# Fitting a minibinder to a FYVE-type domain-containing protein

A cysteine, set in a strand among valine, arginine and leucine residues, marked the binding site on the target, a FYVE-type domain-containing protein. An 89-residue minibinder lay alongside it.

Target sequence: MSTDRDGKKLVRSPSGLRMLPENRALGSPFCLEEPQWVPDKECPLCMHCDAKFDFITRKHHCRRCGKCFCDKCCSKKVPLPRMCFVDPVRQCAECSVISQKEMEFYDRQLKVLMNGATFYITQGSSEKSENVVCRLSNNHRFSPKPQGNLFVLLSFW

Starting binder sequence: GETERFEFEFDPTVFDGKGPRERPVRVTLDIPKDPKSPEEVEESLAKQLKEIIRRARSSGSEEARLAAVAAAAMISVIVAFYKFLFSLQ

Predicted complex (target, then binder):
């Protein structure tokens, strides 16, 4: 019933919908704090192209840097999981490039571990070995369907 | 440096000829808050991993061994991520 049982909560704000951990220790070590948005009265012009904001030229804040831009300079919506956004969010051109590169890393490294990584473990004095599929649990007790794509050989002994 | 403590829950599944079985484990890591280099993170976490492995060897328990595997996996991802982040600068 309550969403607080998985240690995360939905927070709606002007920047977007976020899924935040209630306990920071159980959150991601890769978490990036939201920027302080440049106040509206300090944003008369687009901070990229200097277009003046008015009734027609509407102001947008980049969710990654907090600066103000016109629609043309802040039109891309790109995932930003480090700030816990559920959906892709508006980011300026420069920030969207960074966030897209981060998404590629997320998909390759973290998602593989969350799906399950396979390890071969040898016991030093024994010919026996065991396979262990290690899956990072997202603080959930539910049984995910892992897909291990990575093999690493470890020896402890 | 200053560190922040993180806890990671893993669901390792052991395949050793006796059929698959799950052994949930929890790993706690102290991660530098504002590292100046990815090497700072790597060195800090390597020290923590060495201690986790030492305890696993001393105890001989399956749970401690699986925790060390999970720690190694998580540390690998954390170090790779910090190396990637610093390469963007």
């Amino acid at each position: 019933m309550s969403t607080d049982r998985d240690g995360k909560k939905l927070v709606r704000s002007p920047s977007g919908l976020r899924m935040l951990p209630e306990n920071r220790a159980l959150g991601s070590p890769f978490c990036l704090e939201e920027p302080q948005w440049v106040p509206d009265k300090e944003c008369p012009l687009c901070m990229h192209c200097d277009a003046k904001f008015d009734f027609i030229t509407r102001k947008h804040h980049c969710r990654r840097c907090g600066k103000c831009f016109c629609d043309k300079c802040c039109s891309k919506k790109v995932p930003l999981p480090r700030m816990c956004f559920v959906d892709p969010v508006r980011q300026c051109a420069e920030c969207s490039v960074i966030s897209q590169k981060e998404m590629e890393f997320y998909d390759r490294q973290l998602k593989v571990l969350m799906n399950g990584a396979t390890f071969y473990i040898t016991q030093g004095s024994s010919e026996k070995s065991e396979n262990v599929v290690c899956r990072l649990s997202n603080n959930h007790r539910f049984s995910p369907k892992p897909q291990g794509n990575l093999f690493v050989l470890l020896s402890f002994w | 440096g200053e560190t922040e403590r993180f806890e990671f829950e893993f669901d390792p599944t052991v395949f050793d000829g006796k059929g698959p079985r799950e052994r949930p484990v929890r790993v706690t890591l102290d991660i530098p808050k504002d590292p100046k280099s990815p090497e700072e993170v790597e060195e800090s976490l390597a020290k923590q991993l060495k201690e986790i492995i030492r305890r696993a060897r001393s105890s001989g328990s399956e749970e401690a061994r699986l925790a060390a595997v999970a720690a190694a996996a998580m540390i690998s991802v954390i170090v790779a991520f910090y190396k990637f982040l610093f390469s963007l600068q």

The binder's first strand made backbone hydrogen bonds with target N131, V133, R135 and S137, on either side of the cysteine, C134. Its second helix covered target residues including F30, F105, L113 and F119. All structures and effects described here were computed, not measured in experiments. Each candidate was made from the baseline, the best design up to that point, and compared with it.

## The first strand and its surroundings

The first candidate combined F to S at position 6 with F to W at position 10. Binder F6 had rested on target G27, S28 and P29, and binder F10 on target L113, C134, R135 and L136. Predicted binding was greatly reduced, and no reliable bound arrangement emerged. Lost packing or crowding by the larger tryptophan could have been responsible, but the mutations could not be judged separately.

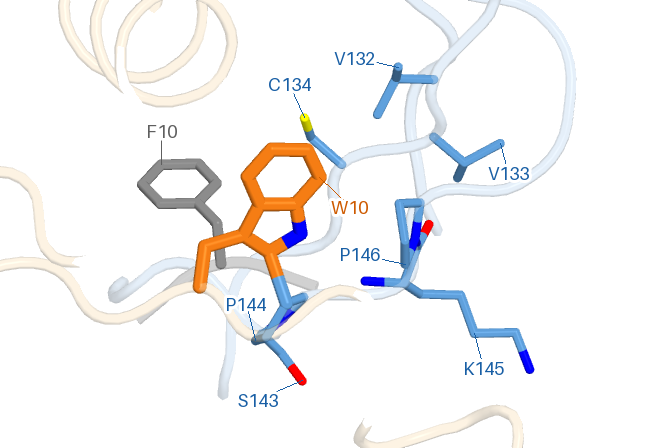
F to W at position 10, with the old side chain gray, the new one orange and target residues, including V132, V133 and C134, blue. Only one of the repeated predictions is pictured each time, with dashes for its possible hydrogen bonds; only those that persist from model to model count as bonds in the text.

The next mutation, F to A at position 6, removed the ring lying against target G27, S28 and P29. It was predicted to be deleterious. The model could not place this binder with confidence, suggesting that a methyl group covered the loop too poorly to replace a broad aromatic face.

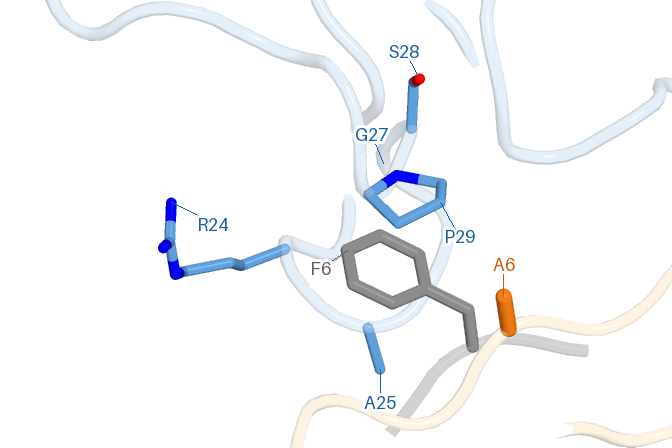
F to A at position 6, beside target G27, S28 and P29.

E to L at position 4 was then paired with L to I at position 66. Binder E4 had formed a salt bridge with target R24, while L66, in the binder's second helix, had touched target V132. Predicted affinity decreased sharply, leaving the complex uncertain. Leucine cannot form a salt bridge, although this pair alone did not establish the cause.

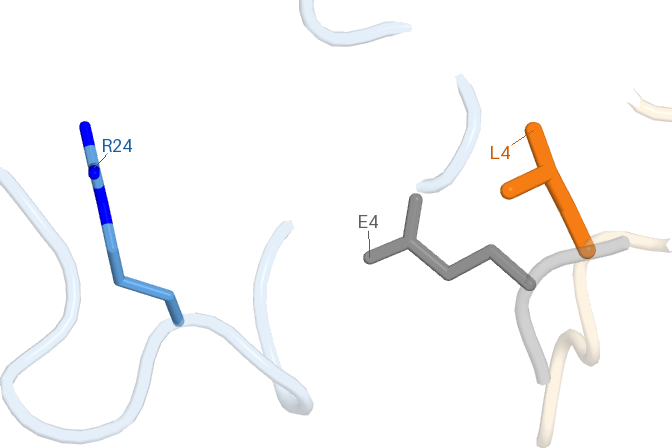
E to L at position 4, beside target R24.

Still on the starting design, E to D at position 9 shortened a strand residue that had packed against target S137 and hydrogen-bonded to its backbone. Predicted binding was improved, and this candidate became the baseline. D9 kept the backbone bond but lost the packing, and contacts elsewhere with target L26 and Y106 also disappeared. These changes did not explain the gain.

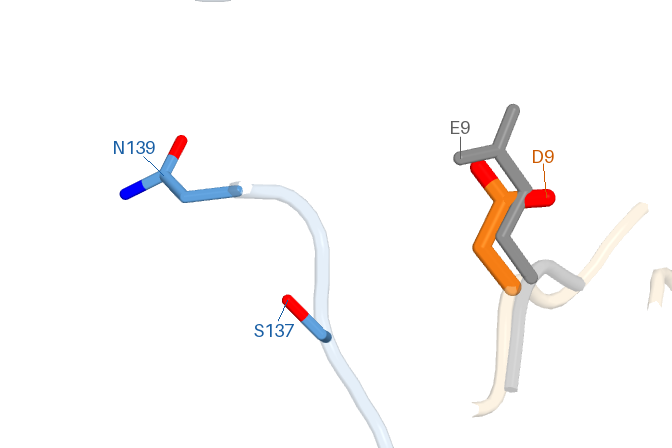
E to D at position 9, with target S137 and N139.

## The second helix

F to G at position 81 came with F to L at position 84. Binder F81 had nestled against target F30, R82 and F105, and binder F84 against target K101, E102 and F105. By the model, this candidate was much less likely to bind, and its placement was unresolved. Glycine removes the side chain and tends to destabilize helices, making it a plausible but unproven cause.

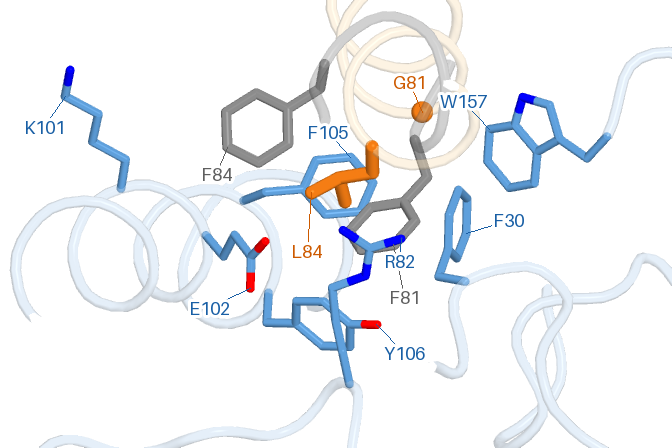
F to G at position 81 and F to L at position 84, with target F30, R82, K101, E102 and F105.

L to I at position 66 was next made alone, at the contact with target V132. The mutation was predicted to be neutral and was not kept. I66 had no persistent contact, so that packing seemed dispensable. By inference, the earlier loss with this mutation owed more to its partner at position 4, though the baselines differed.

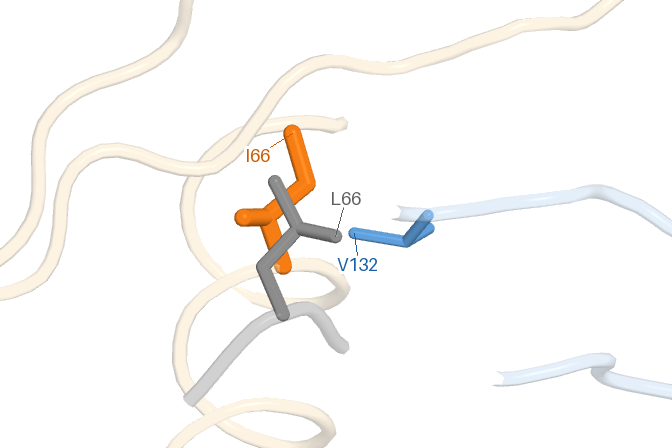
L to I at position 66, near target V132.

Another candidate joined F to A at position 81 with L to Q at position 85. Both original residues had touched target R82, and F81 had also reached target F30 and F105. The pair was predicted to be severely damaging, with no dependable model of the complex. Since alanine suits helices, lost hydrophobic bulk was a likelier reason than a disrupted helix, although either position could have contributed.

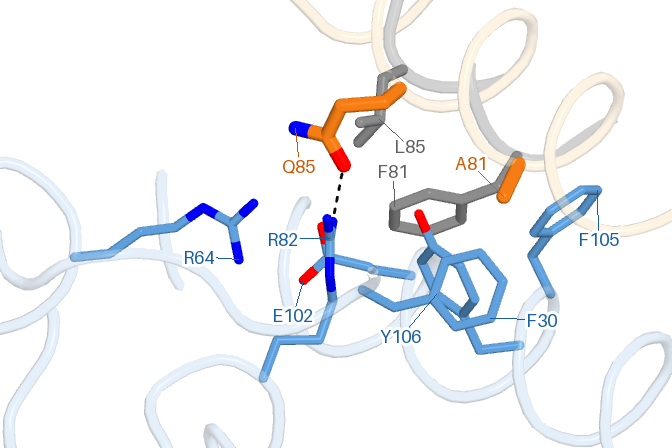
F to A at position 81 and L to Q at position 85, with target F30, R82 and F105.

## The paired strands and the neighboring helices

D to E at position 11 lengthened a residue whose backbone had paired with target R135. Predicted binding was essentially unchanged, and the baseline retained D11. E11 preserved the bond and reached target S137 and F142 without evident benefit, perhaps because the main chain supplied the useful interaction.

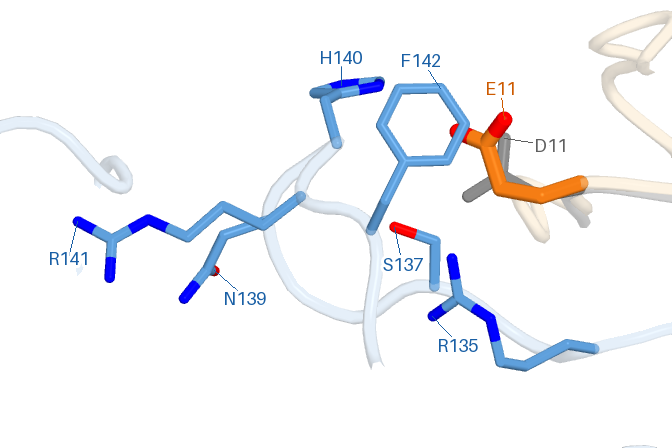
D to E at position 11, with target R135, S137 and F142.

Next door, F to E at position 10 replaced the ring that lay against target C134, R135 and L136. A large decrease in predicted affinity followed, and the binder could not be positioned reliably. A carboxylate was probably costly to bury on this mostly nonpolar surface, despite the nearby arginine.

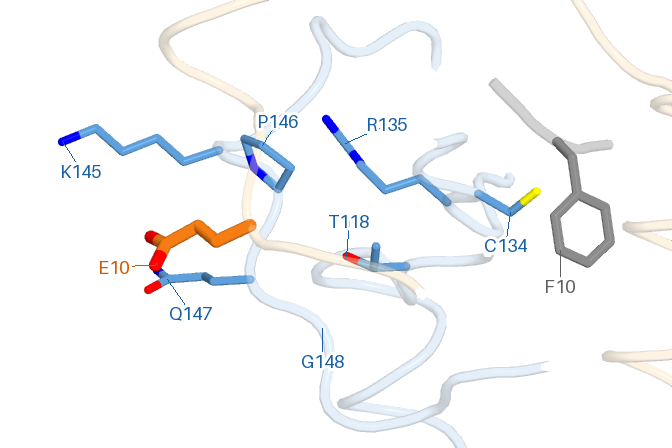
F to E at position 10, overlaid on the earlier design's pose, with target T118, C134 and R135.

In the second helix, F to L at position 84 was tested alone, where the ring had met target K101, E102 and F105. It was predicted to be tolerated, with no clear gain, and was not adopted. L84 still touched E102 and F105. Binder V77 gained packing with target F105 and binder R57 a hydrogen bond to target F156, while binder E7 and L85 lost contacts. This tolerance pointed to position 81 as the main liability in the earlier glycine-containing pair.

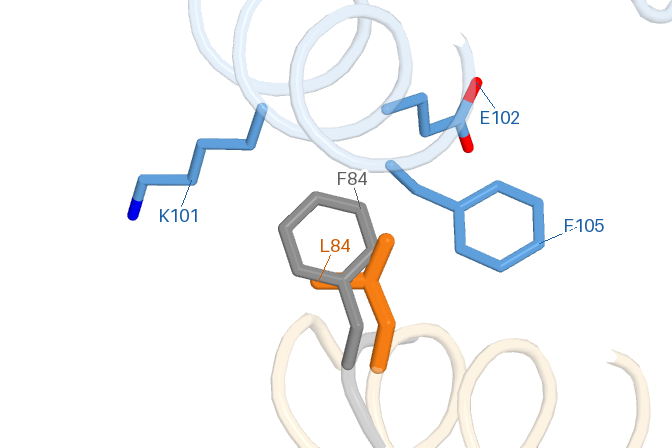
F to L at position 84, facing target K101, E102 and F105.

P to L at position 12 was combined with K to R at position 50. Binder P12 had touched target C134, whereas K50, in the binder's first helix, had no lasting contact. Predicted binding was greatly improved, and both mutations entered the baseline. L12 reached target V132 as well as C134, while R50 remained unengaged. Leucine probably added packing and suited a strand better than proline, but neither mutation was tested alone.

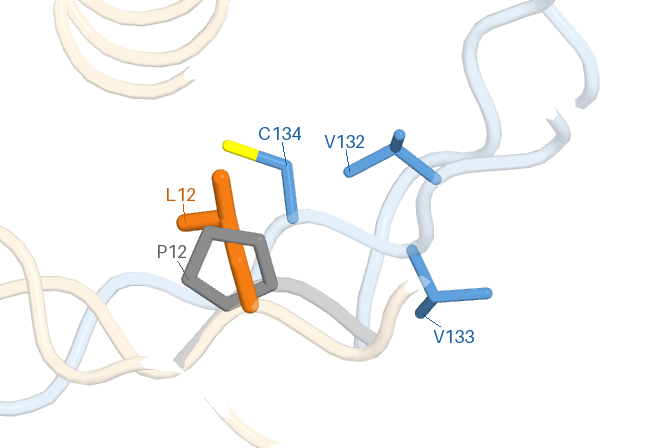
P to L at position 12, alongside target V132, V133 and C134.

R to N at position 57 altered a first-helix residue that had contacted target F156 and W157 at the start but had no consistent partner in this baseline. Predicted affinity stayed about the same, so R57 remained. N57 also lacked a partner, which may explain the indifference. Elsewhere, packing appeared at target R24 and W157 and was lost at G27.

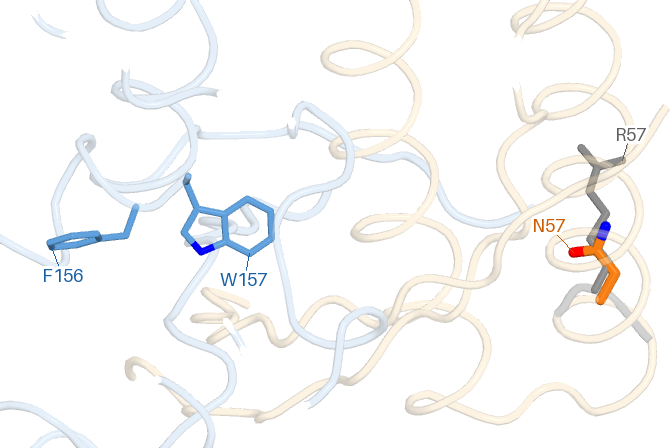
R to N at position 57, near target F156 and W157.

F to Q at position 10 put an uncharged amide where the ring had contacted target L113, C134, R135 and L136. The model found this candidate far less likely to bind. Q10 touched L136 and hydrogen-bonded to the backbone of target S137, but binder D9 lost its own bond there. New packing at target R24, A25 and F30 did not compensate. Together with the glutamate result, this suggested that the site needed a hydrophobic side chain, and that avoiding charge was not enough.

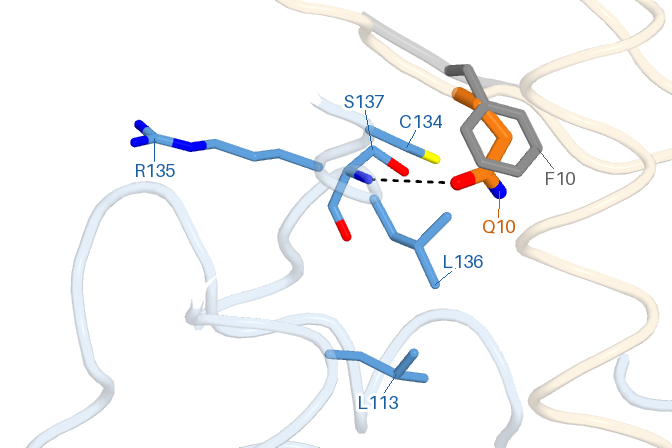
F to Q at position 10, among target L113, C134, R135, L136 and S137.

## The hydrophobic face of the second helix

F to L at position 84 was repeated on the baseline carrying L12 and R50, where F84 still lay against target K101, E102 and F105. The mutation was predicted to be beneficial and was carried forward. L84 only grazed those residues, while binder V77 gained contact with F105 and binder L88 with K101. The smaller side chain may have let the helix settle differently in this background. However, the V77 contact had also appeared when the mutation was neutral, so it could not explain the gain alone.

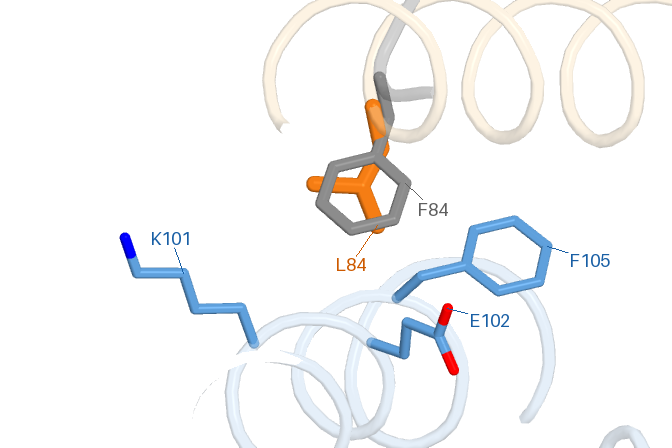
F to L at position 84, with target K101, E102 and F105.

M to L at position 74 exchanged a flexible side chain, which had rested on target L136, for a branched one. Predicted affinity decreased, and M74 was retained. L74 lost that contact and merely brushed target L113, suggesting that methionine's reach mattered.

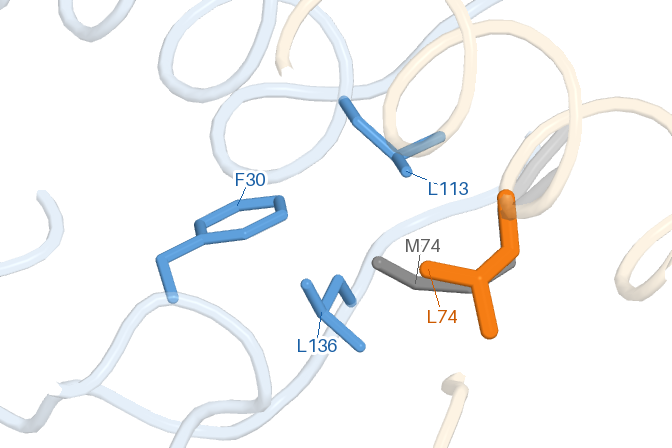
M to L at position 74, with target F30, L113 and L136.

## The whole interface

The best design carried E to D at position 9, P to L at position 12, K to R at position 50 and F to L at position 84. Its interface was modelled with confidence, and its predicted binding was greatly improved over the start.

Final binder sequence: GETERFEFDFDLTVFDGKGPRERPVRVTLDIPKDPKSPEEVEESLAKQLREIIRRARSSGSEEARLAAVAAAAMISVIVAFYKLLFSLQ

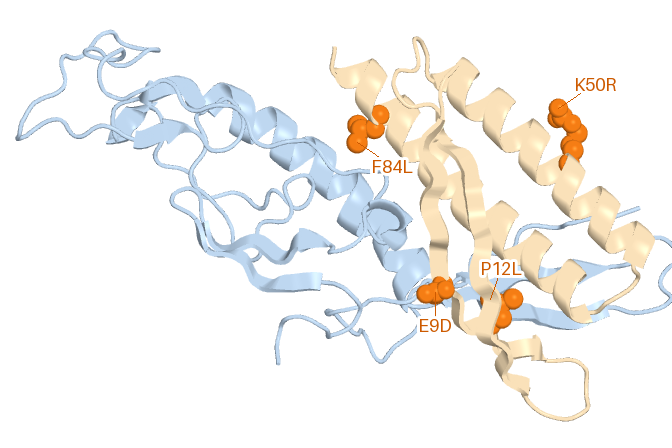
The final complex, with the target pale blue, the binder pale orange and side chains that differ from the start as orange spheres.

The predictions favored a binder strand paired with target N131 through S137, with phenylalanine at position 6 over the target's P29 loop and at position 10 against target C134 and L136. They preferred aspartate to glutamate at position 9 and, less certainly, favored leucine at position 12 and an acid at position 4 facing target R24. In the second helix, they favored methionine at position 74 and probably an aromatic ring at position 81, against target F30 and F105. Leucine at position 84 helped only in the later background, and positions 11, 57 and 66 accepted the replacements tried. The changes to avoid, by the model, were polar residues at position 10, leucine at position 74, and small side chains at position 6 and probably position 81.